Q: What is the target?

A: It is a bacterial protein containing a polymerase nucleotidyl transferase domain, and the sequence may cover just one domain. The binder is a 118-residue nanobody.

Q: Here is the target sequence: MNKFVDYEQAIAGVCREVGVVRLDLFGSITKSGFGPESDVDVLARFDRRPGRMFGRYFELKERLEEIFGRPVDVVIEDAVHNPYFREALQRTRVRVYEA

Here is the starting nanobody: QVQLVESGGGLVQAGGSLRLSCVVSGSVLDYVGTGWYRQAPGKQRELVAAIMFDDSPEYVDSVKGRFTISKDNAKKTVYLQMNSLKPEDTADYFCNLVLQFSRPPQVWGQGTQVTVSS

Predicted complex (target, then binder):
């Protein structure tokens, strides 16, 4: 069974509450080597609601860490300016939530 | 390597004002925001204010209406304007970046001391 399916409903709930319109996993979690000790990297696009970005960012991070039971790095898609990093994201990203 | 230099602290009477500065230098590839934090003796470091890439500011309730966070991207500087200071604002003040990836451990500057006398 795909590990991501086990978390799908919980992730969707958090995204709706925080105002995330798109969430992807990327990096090691999208590769065959992902295991119970692997870190989780997510790429998030927040809705255009003004304000509270700091609080929403850390609320998302903390809620996802509770779901996955491990550290989660949250990358804000709209804040990625490095073109090499942007290209690398495209190679491994896997959509897990879209509003 | 990133370096964070806080300045602008000092001794001020209650009701007074101070403006803190945070200069960010060194190699910083990507970050999504900057926060001001404070640590009173015997307490944990706590968020005071933050400003994110969308220029949205946030404040803890105890400083709303008194403190204003702002930034000057050209100078790589983030400011904290502190008005109507109270003795409970006495603390060491620190700035730090909100990075895209966790960096273990987080790097802190030396901070700047704010003392508010009654």
């Amino acid at each position: 069974m795909n590990k991501f399916v086990d978390y799908e409903q919980a992730i969707a709930g958090v995204c709706r509450e925080v105002g995330v319109v798109r969430l992807d996993l990327f990096g090691s979690i999208t590769k065959s080597g992902f295991g119970p000790e692997s870190d989780v990297d997510v790429l998030a696009r927040f809705d255009r609601r003004p304000g509270r970005m700091f609080g929403r960012y850390f609320e998302l991070k903390e809620r996802l860490e509770e779901i996955f039971g491990r550290p989660v790095d949250v990358v804000i898609e709209d804040a990625v300016h490095n073109p090499y990093f942007r290209e690398a994201l495209q190679r491994t990203r896997v959509r897990v939530y879209e509003a | 390597q990133v370096q964070l230099v806080e300045s602008g602290g000092g001794l001020v009477q209650a009701g007074g004002s101070l403006r803190l500065s945070c200069v960010v230098s060194g190699s910083v590839l990507d970050y999504v925001g900057t926060g001001w934090y404070r640590q009173a003796p015997g307490k944990q470091r706590e968020l005071v204010a933050a400003i994110m890439f969308d220029d949205s500011p946030e404040y803890v309730d105890s400083v709303k209406g008194r403190f204003t966070i702002s930034k000057d991207n050209a100078k790589k500087t983030v400011y904290l304007q502190m008005n109507s200071l109270k003795p409970e604002d006495t603390a060491d003040y620190f700035c730090n970046l909100v990075l895209q990836f966790s960096r273990p451990p987080q790097v802190w500057g030396q901070g700047t001391q704010v003392t508010v006398s009654s």

Where do they meet?

A: The site centres on two target stretches. One runs from Arg48 to Phe58, with Met53, Phe54 and Tyr57 on a helix. The other runs from a strand carrying Val75 and Ile76 to helical Phe85 and Leu89. Nanobody numbering is sequential. The structures and binding effects, however plausible, are computed rather than measured. Each step mutates the reference, the best design so far.

Q: Step 1 makes F101Y and S102D in CDR3. Phe101 touches target Phe26, Asp73, Val75 and Phe85, and Ser102 hydrogen-bonds to that same Asp73. Is the pair favourable for binding?

A: It is predicted to be unfavourable, so the starting design stays. The variant has no reliable placement. A carboxylate near target Asp73 may be repelled, or the added hydroxyl may be costly to bury.

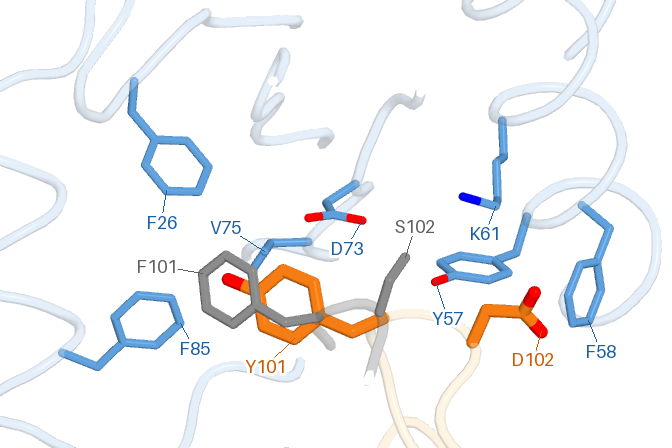
F101Y and S102D, with old side chains in gray, new ones in orange, and target residues including Asp73, Val75 and Phe85 in blue. These views use one predicted model apiece and draw its polar contacts as dashes; the description keeps to bonds found in a majority of the models.

Q: Step 2 makes D30L and E58Y. Asp30 has no steady contact, while Glu58 touches target Arg52 and Phe54 and hydrogen-bonds to the Phe54 and Gly55 backbone. Does the variant bind less or more avidly?

A: Less avidly, by prediction, and its position is uncertain. Losing a carboxylate suited to backbone amides may be responsible.

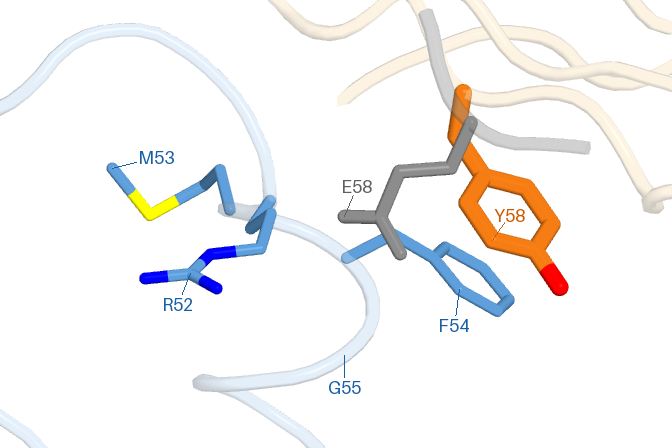
E58Y beside target Arg52, Phe54 and Gly55.

Q: Step 3 makes S102A and P104E. Ser102 bonds to target Asp73, and Pro104 has no lasting partner. Can this variant out-bind the reference?

A: Yes, it is predicted to, and both mutations carry forward. Ala102 only grazes target Asp73 and Glu104 finds no steady partner, so the contacts do not explain the gain.

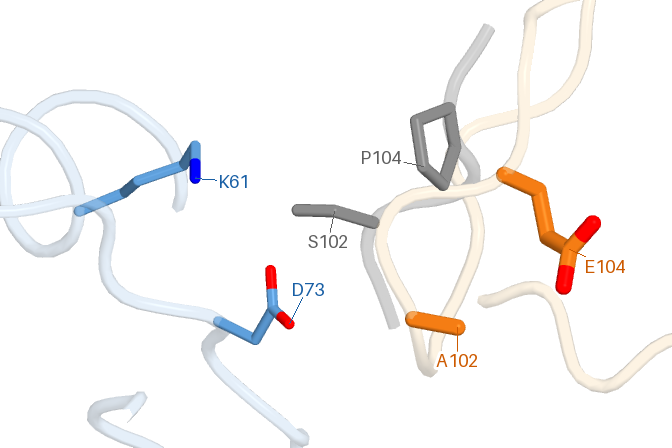
S102A and P104E with target Lys61 and Asp73.

Q: Step 4 makes V32T, F53A and V98A. On the target, Val32 touches Ile76 and Ala79; Phe53 touches those plus Met53 and Asp78; and Val98 meets Phe54, Tyr57 and Phe58. Does this damage the interface?

A: Yes, predicted binding suffers badly, and no dependable pose emerges. All three CDRs give up nonpolar surface, a likely cause, though no single mutation can be blamed.

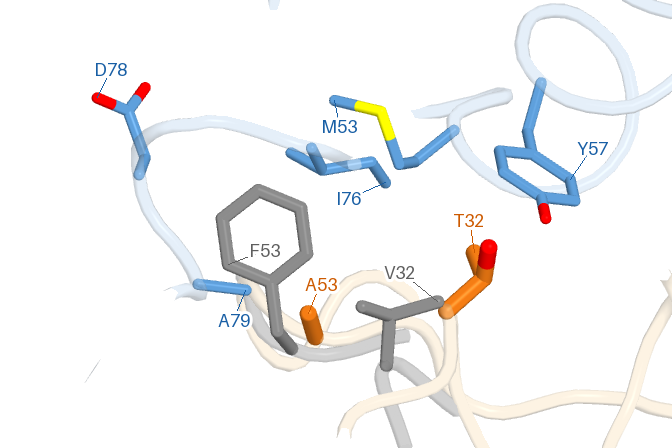
F53A and V32T laid onto the earlier pose, near target Met53, Ile76 and Ala79.

Q: Step 5 makes F53W and E58D in CDR2. Phe53 lies against target Met53, Ile76, Asp78 and Ala79, and Glu58 reaches target Arg52 and the Gly55 backbone. Is that favourable or unfavourable?

A: Favourable in the prediction, and this becomes the reference. Trp53 contacts target Phe46, Met53, Tyr57 and Ile76, while Asp58 hydrogen-bonds to the backbone of target Arg52, Met53 and Phe54. The larger ring, the new bonds or both may outweigh losses elsewhere, including binder Leu99's backbone bond to target Tyr57.

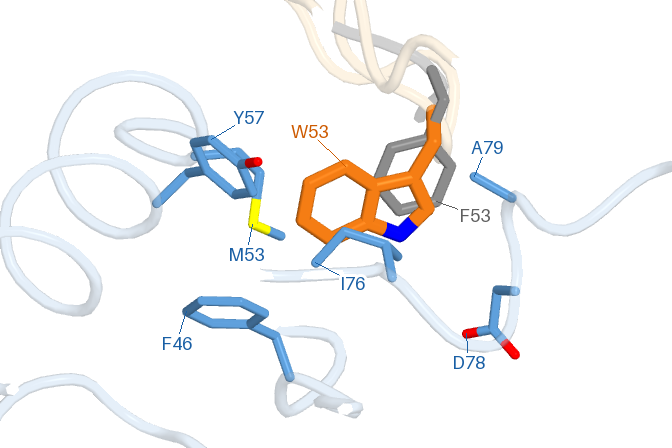
F53W among target Phe46, Met53, Tyr57 and Ile76.

Q: Step 6 makes F101L alone. Phe101 now touches target Asp73, Val75 and Phe85. Is binding less or more avid?

A: About equally avid, as modelled, so Phe101 stays. Leu101 keeps target Asp73 and Phe85 but loses Val75, suggesting that a smaller hydrophobic group suffices in this design.

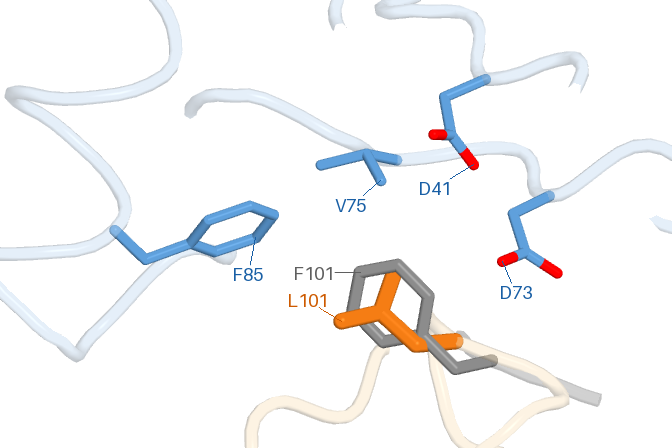
F101L near target Asp73, Val75 and Phe85.

Q: Step 7 combines that F101L with V32M and M52I. Val32 rests on target Tyr57 and Ile76, and Met52 on target Met53 and Phe54. Can this out-bind the reference?

A: No, it is predicted to fall far short, without a settled pose. Since F101L alone looks neutral, the longer Met32 or beta-branched Ile52 may be crowding the interface.

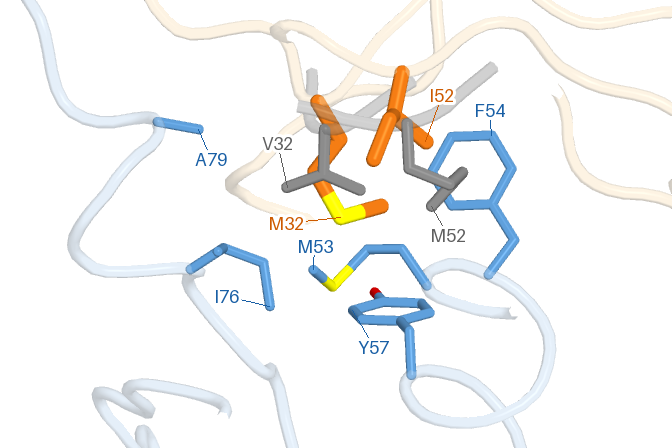
V32M and M52I with target Met53, Phe54, Tyr57 and Ile76.

Q: Step 8 makes M52Y alone, where methionine meets target Met53 and Phe54. Does it harm the interface?

A: Yes, computed binding drops sharply, and the nanobody cannot be placed reliably. A rigid, bulky ring probably does not fit against this helix.

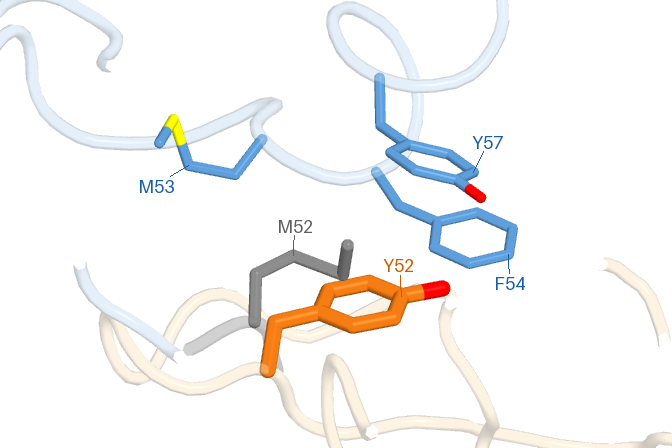
M52Y beside target Met53, Phe54 and Tyr57.

Q: Step 9 makes A50Q and Q100I. Ala50 touches target Phe54, while Gln100 touches target Val75 and hydrogen-bonds to the Ile76 backbone. Is the pair favourable?

A: It is modelled as unfavourable. Both positions keep their packing partners, but Ile100 cannot make the side-chain hydrogen bond, and binder Asp58 loses its hold on target Phe54. Either loss could contribute.

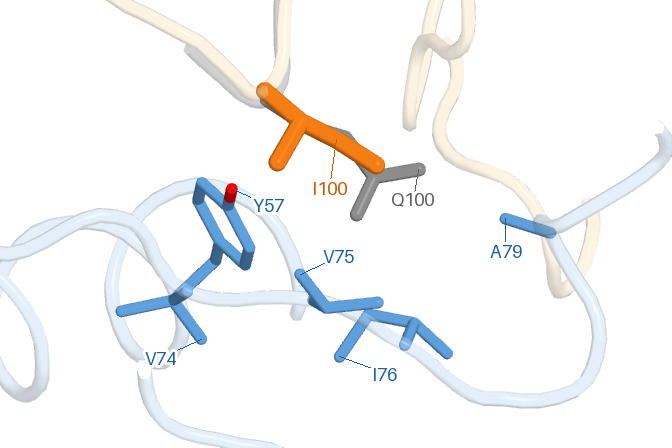
Q100I beside target Val75 and Ile76.

Q: Step 10 makes D58E, A102S and P105N. Asp58 bonds to the target backbone from Arg52 to Phe54, Ala102's backbone bonds to target Asp73, and Pro105 has no regular contact. Does the variant bind less or more avidly?

A: More avidly, by prediction, and all three carry forward. Glu58 bonds to the backbone of target Met53 and Phe54, Ser102 has no steady contact, and Asn105 hydrogen-bonds to target Tyr57. Binder Trp53 also gains a bond to the target Asp78 backbone, and framework Tyr37 meets target Phe54. These additions may explain the gain, but no mutation is isolated.

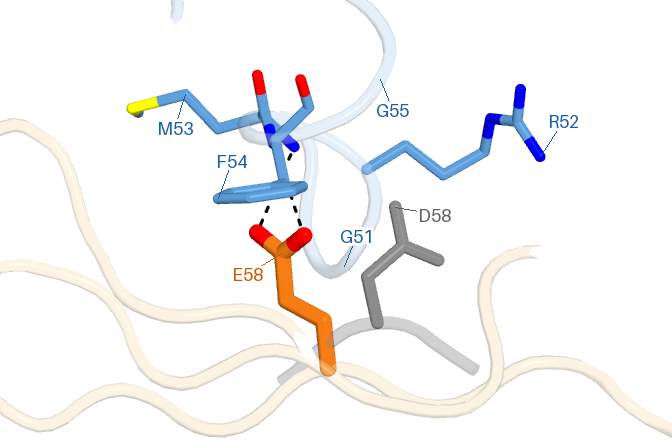
D58E beside target Gly51, Arg52, Met53 and Phe54.

Q: Step 11 makes Y31V, A50I and L99Y. Tyr31 brushes target Ala79, Ala50 sits against target Phe54, and Leu99 skims target Tyr57. Can this out-bind the reference?

A: No, its computed binding falls far short. Val31 has no steady contact, while Ile50 and Tyr99 keep the old partners. Despite new polar contacts elsewhere, binder Trp53 loses its bond to target Asp78, and binder Val98 leaves target Tyr57. Added bulk may disturb the fit.

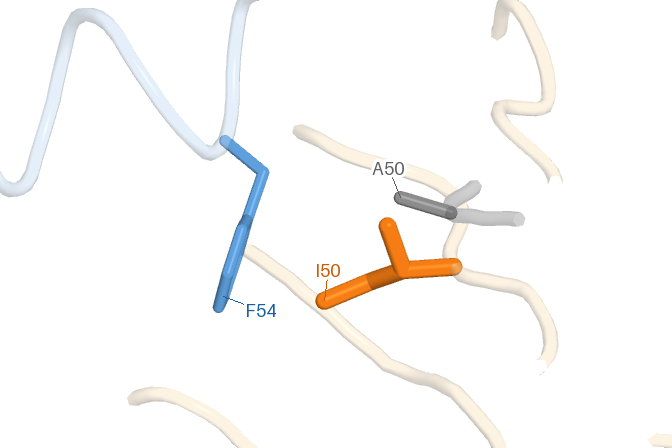
A50I beside target Phe54.

Q: Step 12 makes Y31G and E58D. Tyr31 lightly touches target Ala79, and Glu58 lies along target Gly51 to Phe54, bonding to the backbone. Does this damage the interface?

A: Yes, binding is expected to suffer greatly, with no trustworthy pose. Asp58 belongs to an earlier reference, so glycine loosening CDR1 is a plausible cause, although aspartate may suit the present design less well.

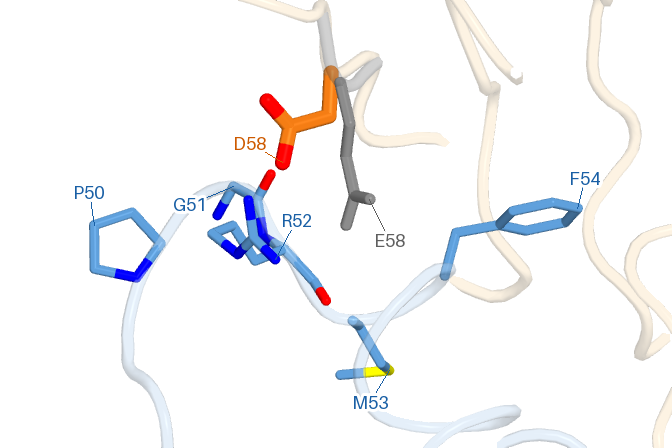
E58D laid onto the earlier pose, near target Arg52, Met53 and Phe54.

Q: Step 13 makes A50Y, F101L and Q106M. On the target, Ala50 touches Phe54; Phe101 touches Val75, Val80, Phe85 and Leu89; and Gln106 touches Phe58. Is this favourable or unfavourable?

A: Strongly unfavourable in the prediction. The pose shifts: Tyr50 still meets target Phe54, Leu101 reaches only target Asp73 and Phe85, and Met106 has no steady partner. Framework Tyr37 loses target Phe54, perhaps because the large Tyr50 pushes the surfaces apart.

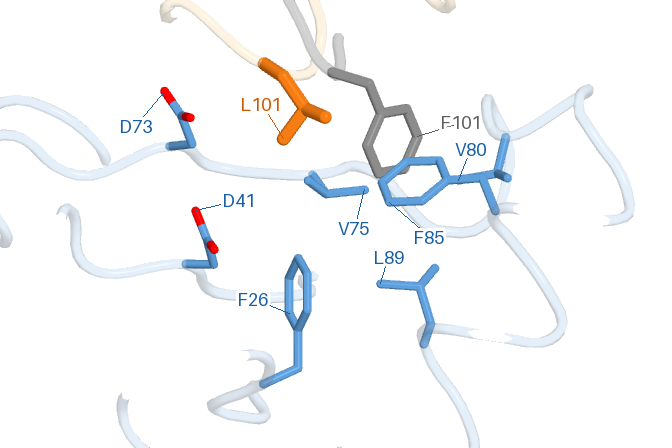
F101L among target Val75, Val80, Phe85 and Leu89.

Q: Step 14 makes G35S and F101N. Gly35 grazes target Phe54, and Phe101 occupies that same hydrophobic patch. Is binding less or more avid?

A: Less avid, as computed. Ser35 settles against target Phe54, but Asn101 retains only target Phe85. A small polar amide probably covers the patch poorly.

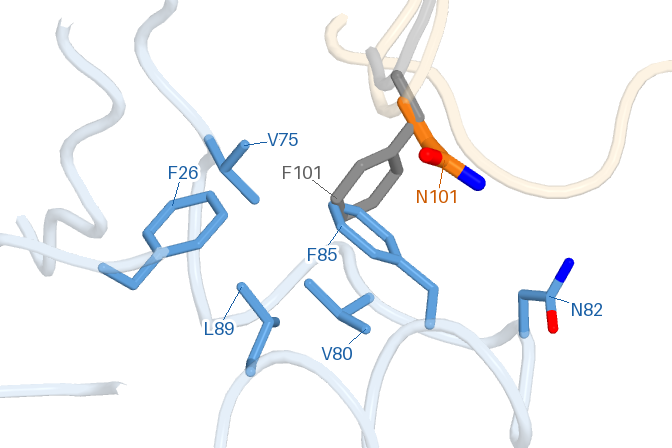
F101N near target Val75, Val80, Phe85 and Leu89.

Q: Step 15 makes N96G and N105I. Asn96 just reaches target Phe54, and Asn105 hydrogen-bonds to target Tyr57. Can this variant out-bind the reference?

A: No, it is predicted to trail by a wide margin. Gly96 has no steady contact, and Ile105 trades the hydrogen bond for contact with target Phe58 and Lys61. Binder Trp53 also loses target Asp78. The missing bonds or a more flexible CDR3 could be responsible.

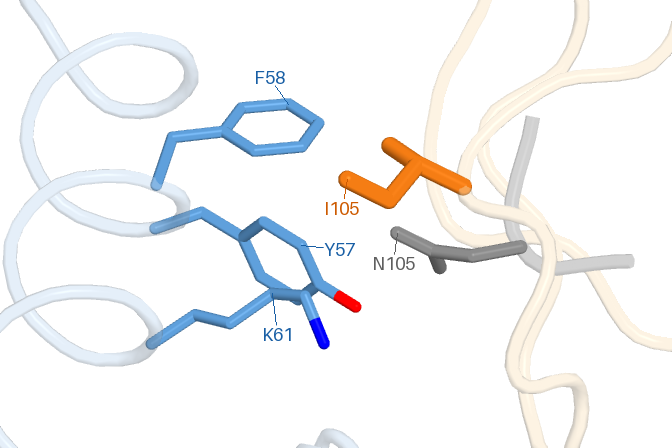
N105I with target Tyr57, Phe58 and Lys61.

Q: Step 16 makes M52L alone. Met52 lies against target Met53 and Phe54. Does that harm the interface?

A: No, predicted binding benefits, and this becomes the reference. Leu52 keeps both partners, and binder Asp54 gains a salt bridge to target Arg48. Leucine may fill the same space with less flexibility to lose on binding.

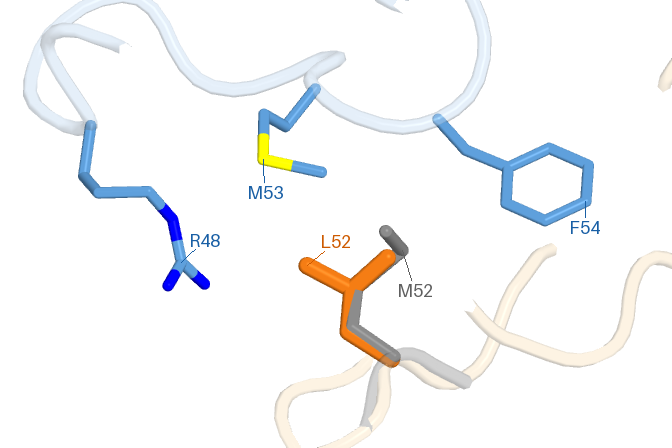
M52L with target Arg48, Met53 and Phe54.

Q: Step 17 makes L52P and V98D. Leu52 touches target Met53 and Phe54, and Val98 touches target Phe54, Tyr57 and Phe58. Is the pair favourable?

A: It is predicted to be highly unfavourable, and the pose is unresolved. Proline may distort CDR2, and aspartate would put a charge among aromatic rings.

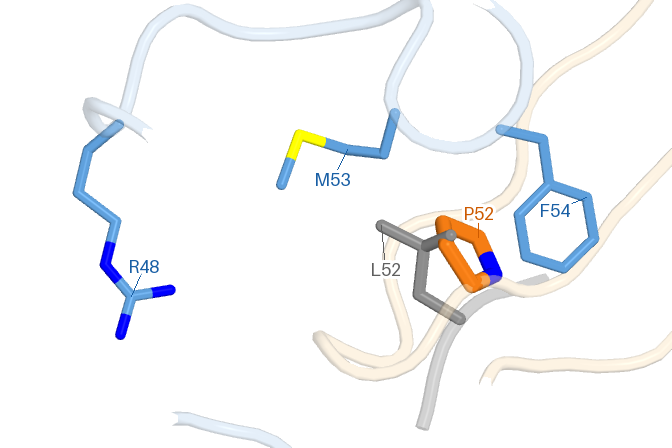
L52P with target Arg48, Met53 and Phe54.

Q: Which design is best overall?

A: The one from step 16, predicted to bind far better than the start, with a confidently modelled interface. It carries M52L, F53W, P104E and P105N, with positions 58 and 102 back at their starting residues.

Its sequence is: QVQLVESGGGLVQAGGSLRLSCVVSGSVLDYVGTGWYRQAPGKQRELVAAILWDDSPEYVDSVKGRFTISKDNAKKTVYLQMNSLKPEDTADYFCNLVLQFSRENQVWGQGTQVTVSS

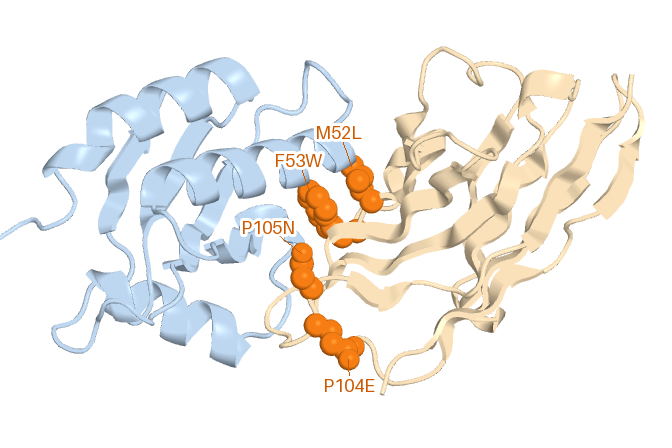
The final complex, with the target pale blue, the binder pale orange and side chains that differ from the start as orange spheres.

Q: What does this target want from a binder?

A: The predictions favour compact nonpolar side chains against the target's Met53 to Phe58 helix, supplied by binder Ala50, Leu52 and Val98, with framework Tyr37 and Leu47 alongside. Position 52 has the cleanest evidence: leucine beats methionine, and tyrosine is far worse. Binder Val32 and Trp53 cover target Ile76, while a hydrophobic residue at 101 meets target Phe85.

They also favour polar anchors on the binder: an acid at 58 for the target backbone around Met53, Asp54 for target Arg48, Gln100 for the target Ile76 backbone, and Asn105 for target Tyr57.

They disfavour bulk at binder position 50, polar replacements at 101, shrinking or charging the hydrophobic contacts, and glycine at 31 or 96, although these cautions all come from combined mutations.